The target is a bacterial protein containing a TNase-like domain. The site of interest combines a helical surface with nearby loops, and the starting design is a helical minibinder of 70 residues.

Target sequence: MYEYKAKVMRWIDGDTLLVEVDLGFYVKKEEKVRLARINAPELTADVPYQLRLAKSARAKAKKFCPEGSLVALQTQKERRDRYARYLAEVIHEGKNLSDYLLEIGAAKPWK

Starting binder: GLSEREALKIAIAADLAPVIKKKYSGIKDEEELFKLLEKEVKENLGNYFDKEEIEKIIKYAKAFLKKLLQ

Computed backbone of the complex, before any changes:
Amino acid sequence: MYEYKAKVMRWIDGDTLLVEVDLGFYVKKEEKVRLARINAPELTADVPYQLRLAKSARAKAKKFCPEGSLVALQTQKERRDRYARYLAEVIHEGKNLSDYLLEIGAAKPWK
Amino acid sequence: GLSEREALKIAIAADLAPVIKKKYSGIKDEEELFKLLEKEVKENLGNYFDKEEIEKIIKYAKAFLKKLLQ
Repeated sequence: MYEYKAKVMRWIDGDTLLVEVDLGFYVKKEEKVRLARINAPELTADVPYQLRLAKSARAKAKKFCPEGSLVALQTQKERRDRYARYLAEVIHEGKNLSDYLLEIGAAKPWK
Repeated sequence: GLSEREALKIAIAADLAPVIKKKYSGIKDEEELFKLLEKEVKENLGNYFDKEEIEKIIKYAKAFLKKLLQ
């Protein structure tokens, strides 16, 4: 398990965010992170009620963990999905974002 | 006023009703459309809302759909 400090740059959807990872020595790298263990509704949905649910999930994630927030990323070596996103647990102010989004109904479990 | 959660359920129901009408435009029987609406809500929203909330979404969506069929 690897742990990194990062800054939230942008919420792409309710389970995907762009972060700036602090690699030390004044080196920073932007990475796309996928929240582990959950699936949020897709912002690419063509159906209006599904799109509304997706926008609500992203808004709730952003409200809890706004752009600019400092987070801890906990990932396993070489855990990328098919879209070249790092699969990670994201910790904000001691709270795991995946657990939070499940608790409030913004996301569903996903292995 | 209304909580954000309650407002979301109402908004989803309002969005859902036209989708059901359009998707099943060949079906004229209101009760058959209601059954299809219930199936759609349970299958697609059941993991995001608890059982009580799902029943409310169904109730709101049926009311919106009935108005659209007039």

Every structure and every effect on binding described here is computed rather than measured. Each candidate carries mutations made to the template, meaning the best binder so far.

What does Tyr48Trp do in the binder's second helix, where the tyrosine rests against the target's Pro41, Leu53, Ala107 and Lys108? Predicted affinity is about the same, so the template keeps tyrosine. Tryptophan holds those contacts and also reaches the target's Ala40, which suggests that either large aromatic ring suits this patch.

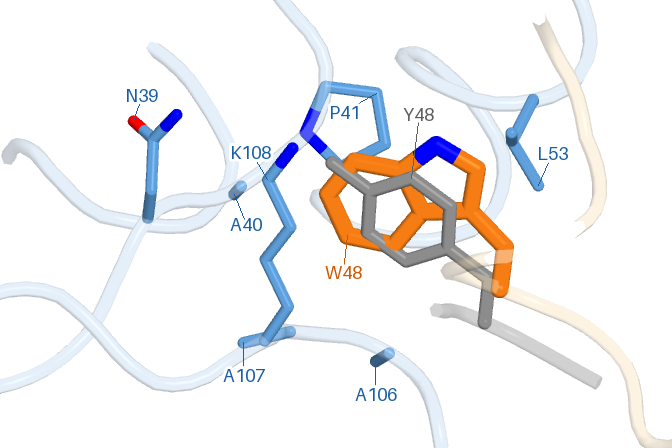
Tyr48Trp near the target's Ala40, Pro41, Leu53 and Lys108, with the old side chain gray, the new one orange and target residues blue. Each close-up shows one of several predicted models, with close polar atoms joined by dashes; the text goes by what most predictions agree on, which may be fewer bonds.

How about Ala11Gln, which lengthens a first-helix side chain touching the target's Arg52? The model sees little difference, and alanine stays. Glutamine still meets Arg52, as the binder's Ile12 now does, and the binder's Arg5 gains a hydrogen bond to the target backbone at Ile104. Extra contacts need not make a better design.

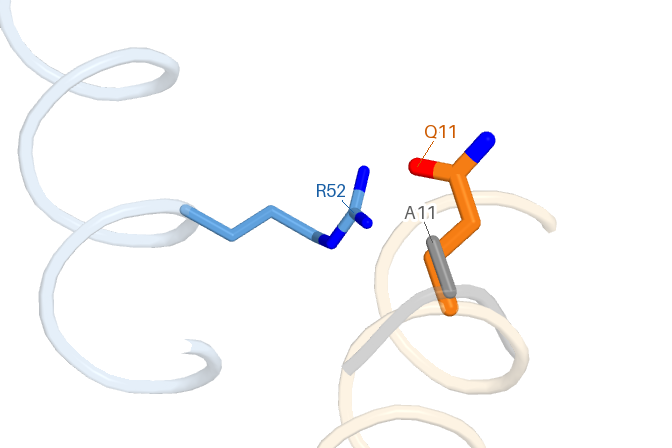
Ala11Gln beside the target's Arg52.

What happens with Arg5Leu + Leu8Arg + Tyr48Arg? Arg5 only grazes the target's Ile104 and Gly105, Leu8 lies against its Arg52 and Ser56, and Tyr48 covers its Pro41 patch. This candidate is far less likely to bind, by the model, and cannot be placed reliably. The new arginines may be repelled by the target's Arg52 and Lys108, though no single mutation can be blamed.

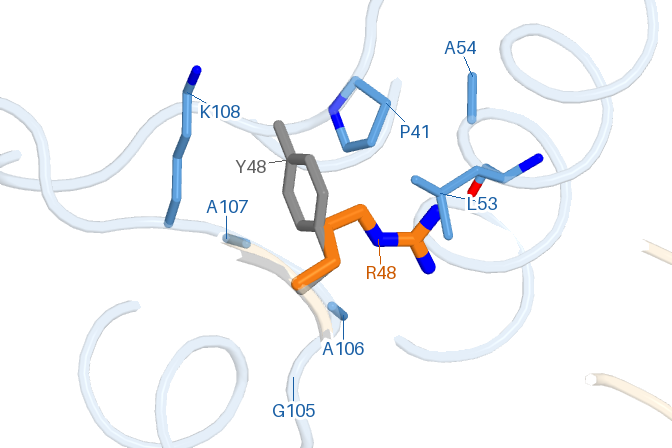
Tyr48Arg overlaid on the template's pose, near the target's Pro41, Leu53 and Lys108.

How does Ala11Ser + Asp15Trp + Asn47Lys fare? Ala11 touches the target's Arg52 and Asn47 its Lys108, while Asp15 sits against its Pro48 and Tyr49 and forms a salt bridge with Arg52. Predicted affinity is far lower, with no dependable structure. Tryptophan cannot make that salt bridge, and lysine brings like charges together, so both are plausible causes.

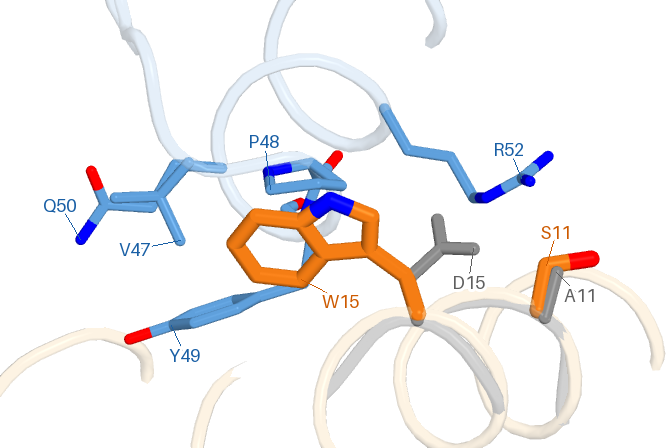
Asp15Trp and Ala11Ser overlaid on the template's pose, by the target's Pro48, Tyr49 and Arg52.

What of Ala11Tyr + Leu16Ile + Val19Leu, all in the first helix? Ala11 meets the target's Arg52, Leu16 its Tyr49, and Val19 its Val47 and Tyr49. The model finds binding much less likely and settles on no clear arrangement. The bulky tyrosine, or the reshaped side chains around Tyr49, may spoil the fit.

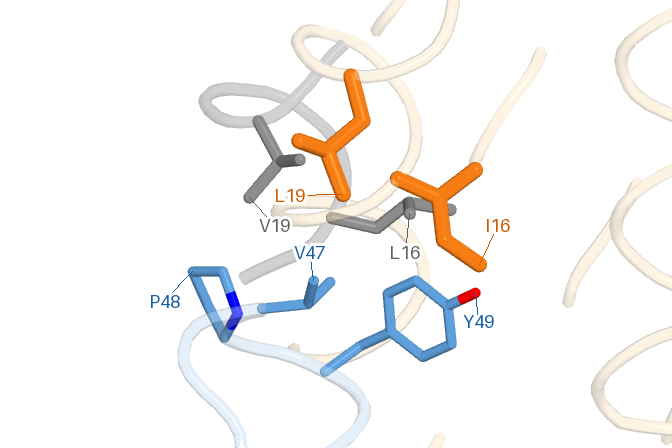
Val19Leu and Leu16Ile beside the target's Val47, Pro48 and Tyr49.

Where does Arg5Ile + Val19Leu + Tyr48His lead? Arg5 brushes the target near Ile104, Val19 leans on its Val47 and Tyr49, and Tyr48 spans its Pro41 patch. Predicted affinity falls sharply, and the binder's position is uncertain. Histidine, being smaller and more polar, may cover that patch poorly, but the other mutations could also contribute.

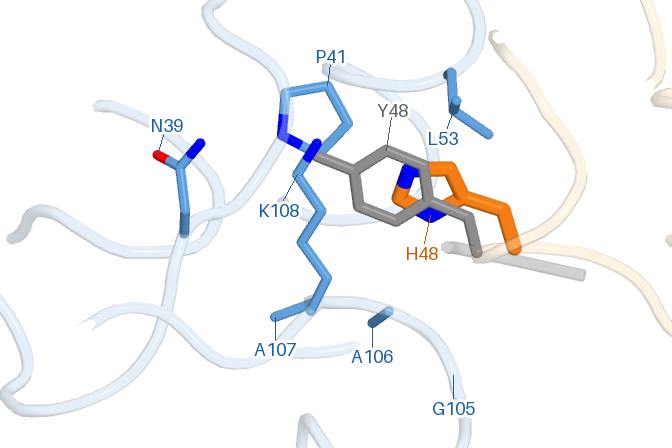
Tyr48His among the target's Pro41, Leu53, Ala107 and Lys108.

What comes of Leu8Gln + Asp15Glu + Leu45Arg? Leu8 contacts the target's Arg52 and Ser56, Asp15 pairs with that arginine, and Leu45, in the second helix, touches the target's Tyr49. Binding is far less likely, by the model, which offers no trustworthy complex. Glutamate keeps the negative charge, so the cause may be its extra length or the loss of the nonpolar leucines.

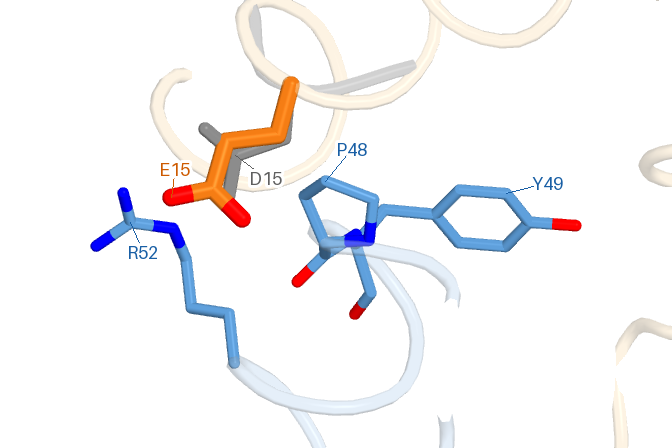
Asp15Glu overlaid on the template's pose, with the target's Pro48, Tyr49 and Arg52.

What does Leu8Gly do alone, removing the side chain that lies on the target's Arg52 and Ser56? Predicted affinity is much lower, and no placement is convincing. Leucine probably supplies important packing along the arginine's hydrocarbon stem, and glycine may also loosen the helix.

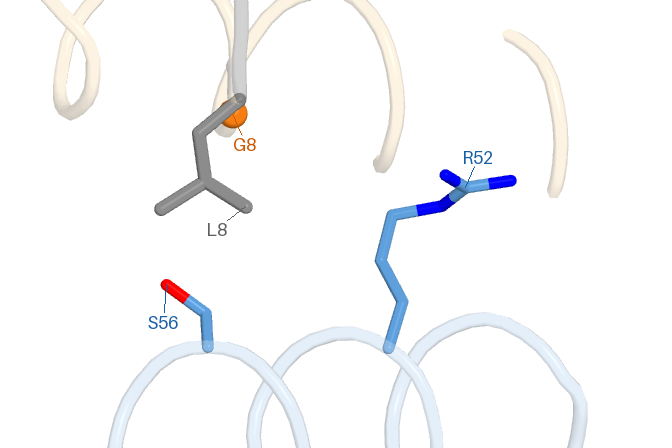
Leu8Gly opposite the target's Arg52 and Ser56.

And Phe49Val, in a binder loop that touches the target's Leu53? This candidate is less likely to bind, by the model, though the drop is milder than the previous one. Its contacts are uncertain, but valine may be too short to reach Leu53 as the ring does.

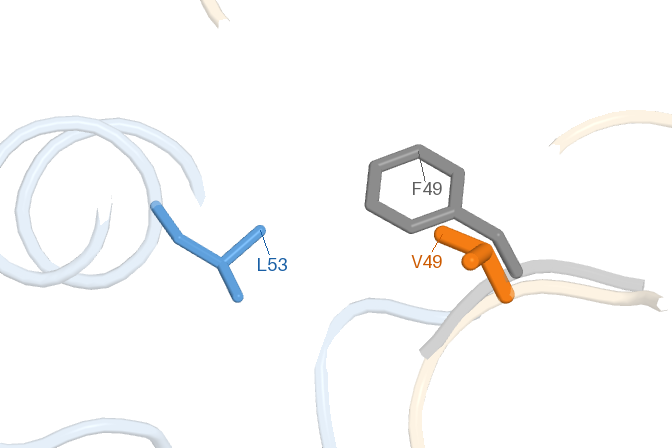
Phe49Val overlaid on the template's pose, next to the target's Leu53.

What follows from Asp15Leu, given that the aspartate touches the target's Pro48 and Tyr49 and pairs with its Arg52? Predicted affinity drops steeply, leaving no reliable complex. Leucine is similarly branched but uncharged, so the lost salt bridge is the likely reason.

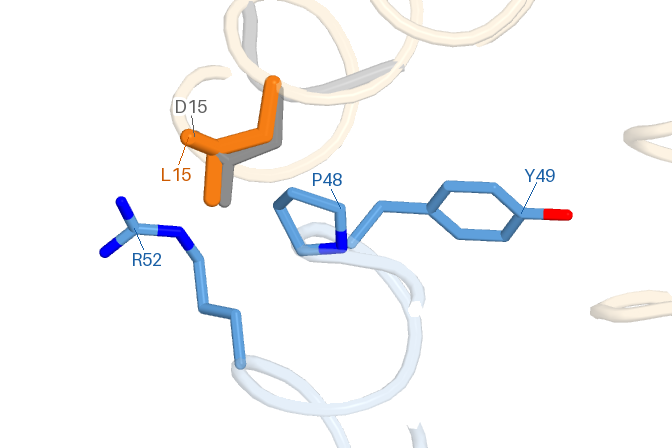
Asp15Leu overlaid on the template's pose, facing the target's Pro48, Tyr49 and Arg52.

How does Asn47Pro play out, where the binder's second helix meets the target's Lys108? Predicted affinity is higher, and this candidate becomes the template. Proline touches the same lysine, so the contacts do not explain the gain. Its rigid ring may steady the backbone next to the binder's Tyr48.

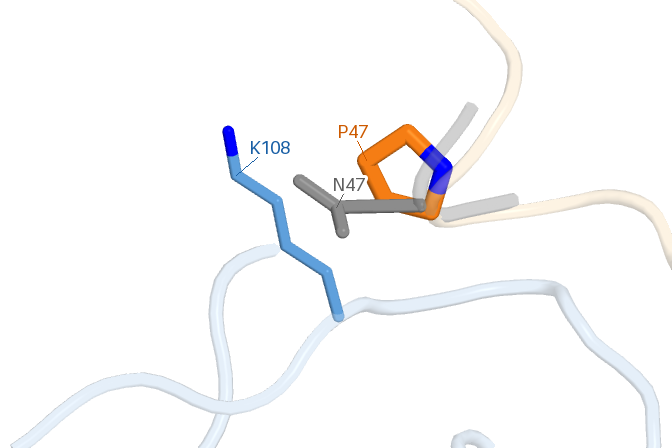
Asn47Pro against the target's Lys108.

What about Glu4Val + Leu8Asn + Phe49His? In this template Glu4 forms a salt bridge with the target's Lys60, Leu8 rests on its Arg52 and Ser56, and Phe49 on its Leu53. The model rates binding as far less likely and cannot position the binder with confidence. Losing a charge pair while making nonpolar contacts polar could account for that.

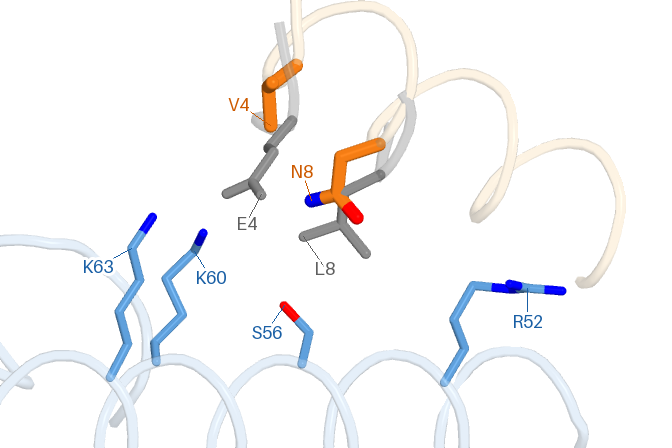
Leu8Asn and Glu4Val overlaid on the template's pose, with the target's Arg52, Ser56, Lys60 and Lys63.

What happens when Ala11Gly removes the methyl group touching the target's Arg52? The candidate is more likely to bind, by the model, and Gly11 joins Pro47 in the template. The binder's backbone now hydrogen-bonds to Arg52 here. Since glutamine is tolerated, simple crowding seems an unlikely explanation, and glycine may instead help by exposing the backbone to the arginine.

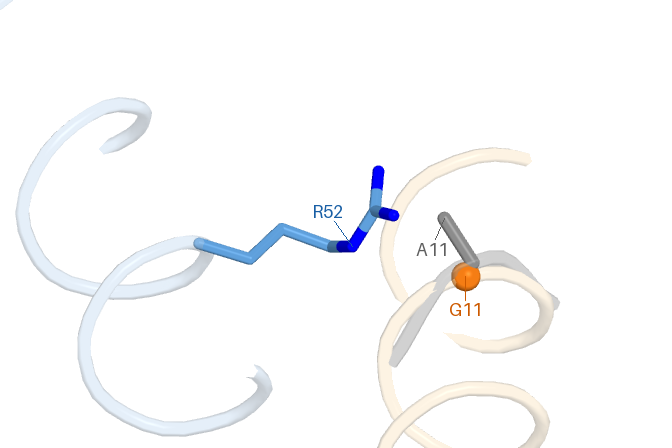
Ala11Gly beside the target's Arg52.

How does Glu40Asp fare, shortening a second-helix side chain that hydrogen-bonds to the target's Tyr49? Predicted affinity is lower. Aspartate makes no lasting contact with the target, the binder's Asn44 loses its own hydrogen bond to Tyr49, and the binder's Val19 parts from the target's Val47 and Tyr49. The charge is unchanged, so reach appears to matter.

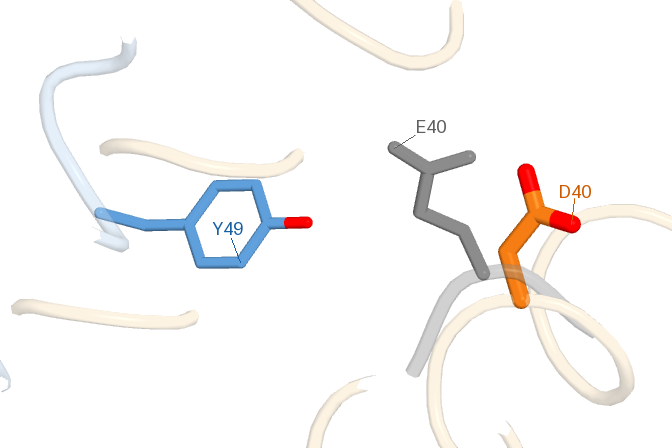
Glu40Asp near the target's Tyr49.

What is the effect of Leu16Ala + Gly26Asp + Leu45Met? Both leucines touch the target's Tyr49, while Gly26 sits in a loop without regular target contact. Binding becomes much less likely, by the model. Ala16 still meets Tyr49, and Met45 reaches the target's Gln50 and Leu53 as well. However, the binder's Glu40 loses its hydrogen bond to Tyr49, its Ile12 leaves Leu53, and its Val19 shifts from the target's Val47 to Pro48. The rearrangement seems to cost more than the new contacts return.

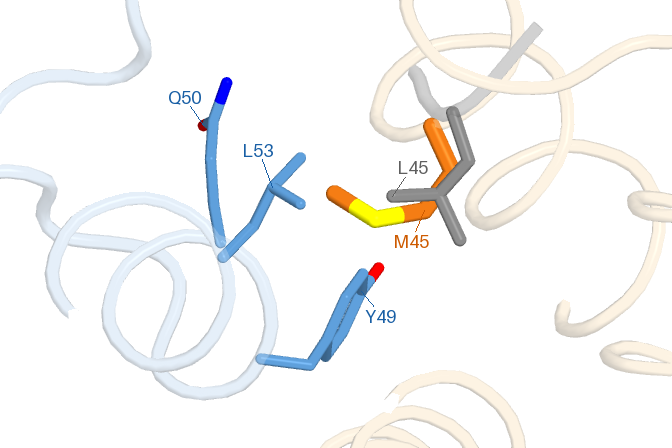
Leu45Met with the target's Tyr49, Gln50 and Leu53.

What does Tyr48Glu do, replacing the ring that now covers the target's Pro41, Leu53, Ala106, Ala107 and Lys108? Predicted affinity is far lower, and the complex is unresolved. Despite the nearby lysine, this patch apparently prefers a broad aromatic surface to a negative charge, consistent with its tolerance of tryptophan.

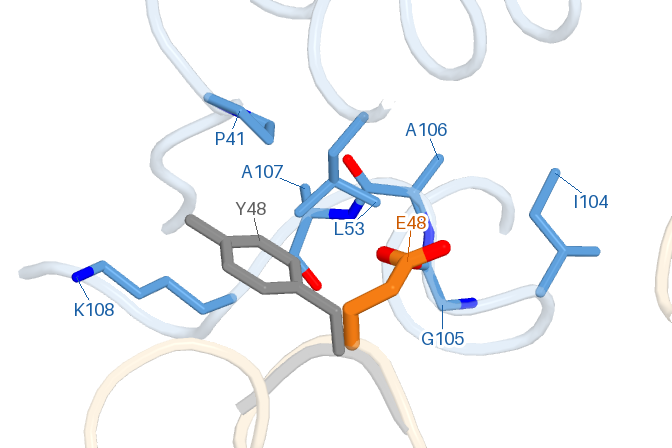
Tyr48Glu overlaid on the template's pose, among the target's Pro41, Leu53, Ala107 and Lys108.

Where does Glu40Asp + Pro47Val + Phe49Ala lead? The original residues contact the target's Tyr49, Lys108 and Leu53, respectively. This candidate is far less likely to bind, by the model, and finds no secure placement. Glu40Asp and a smaller residue at binder position 49 are each unfavorable alone, and the helpful proline is gone, so the costs probably accumulate.

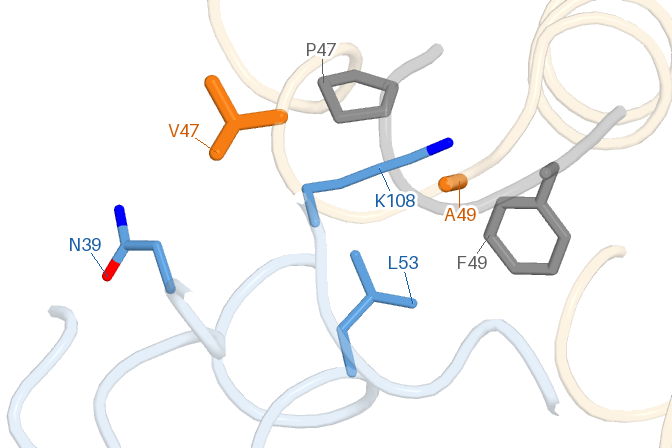
Pro47Val and Phe49Ala near the target's Asn39, Leu53 and Lys108.

And Lys66Arg, at a third-helix position with no sustained target contact? Predicted affinity is essentially unchanged, and lysine stays. Arginine keeps the charge and likewise does not engage the target, which probably explains the result.

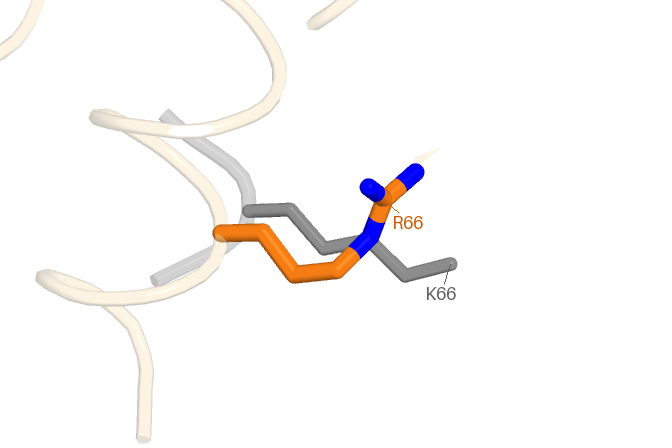
Lys66Arg, with no target residue close enough to draw.

What comes of Ile12Leu + Val19Met + Leu36Phe? Ile12 touches the target's Tyr49 and Leu53, Val19 its Val47 and Tyr49, and Leu36 has no consistent target partner. Predicted affinity is higher, and all three mutations enter the template. Leu12 adds contact with the target's Arg52, Met19 keeps valine's partners, and Phe36 stays off the interface. The binder's Glu40 and Asn44 now press against Tyr49, although Asn44 gives up its hydrogen bond. A snugger fit around that tyrosine is plausible, but the credit cannot be divided among the mutations.

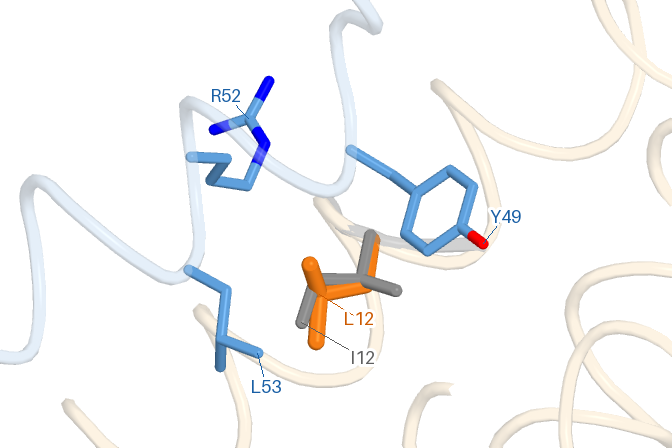
Ile12Leu against the target's Tyr49, Arg52 and Leu53.

The best design overall carries Ala11Gly + Ile12Leu + Val19Met + Leu36Phe + Asn47Pro. Its predicted affinity is far higher than the starting binder's, and its interface is modelled with confidence.

Final binder: GLSEREALKIGLAADLAPMIKKKYSGIKDEEELFKFLEKEVKENLGPYFDKEEIEKIIKYAKAFLKKLLQ

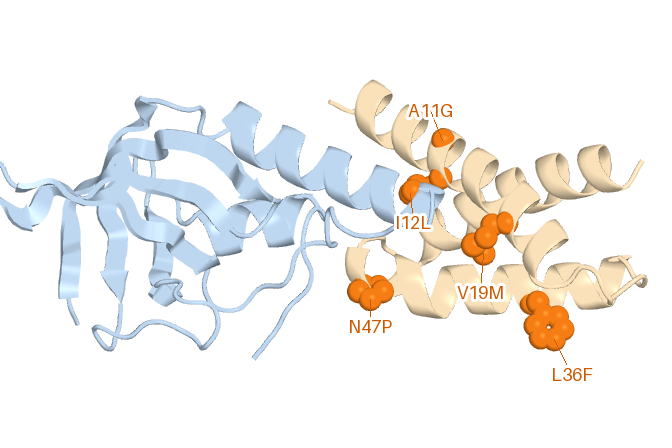
The final complex, with the target pale blue, the binder pale orange and side chains that differ from the start shown as orange spheres.

Against this target, the predictions favor a binder that engages Arg52 in several ways: a salt bridge from Asp15, leucine packing from position 8, and a backbone hydrogen bond from Gly11. Around the target's Tyr49, they favor nonpolar side chains at binder positions 12, 16, 19 and 45, although these are only tested in combinations, and a glutamate at 40 that is long enough to form a hydrogen bond. The target's Pro41, Leu53 and Lys108 are best met by proline at binder position 47, tyrosine or tryptophan at 48, and phenylalanine at 49.

The predictions argue against stripping the side chain from the binder's Leu8, making Asp15 nonpolar, shortening Glu40 or Phe49, and putting a charge in place of Tyr48. With less certainty, they also discourage polar replacements for the interface leucines and new positive charges facing the target's Arg52 or Lys108.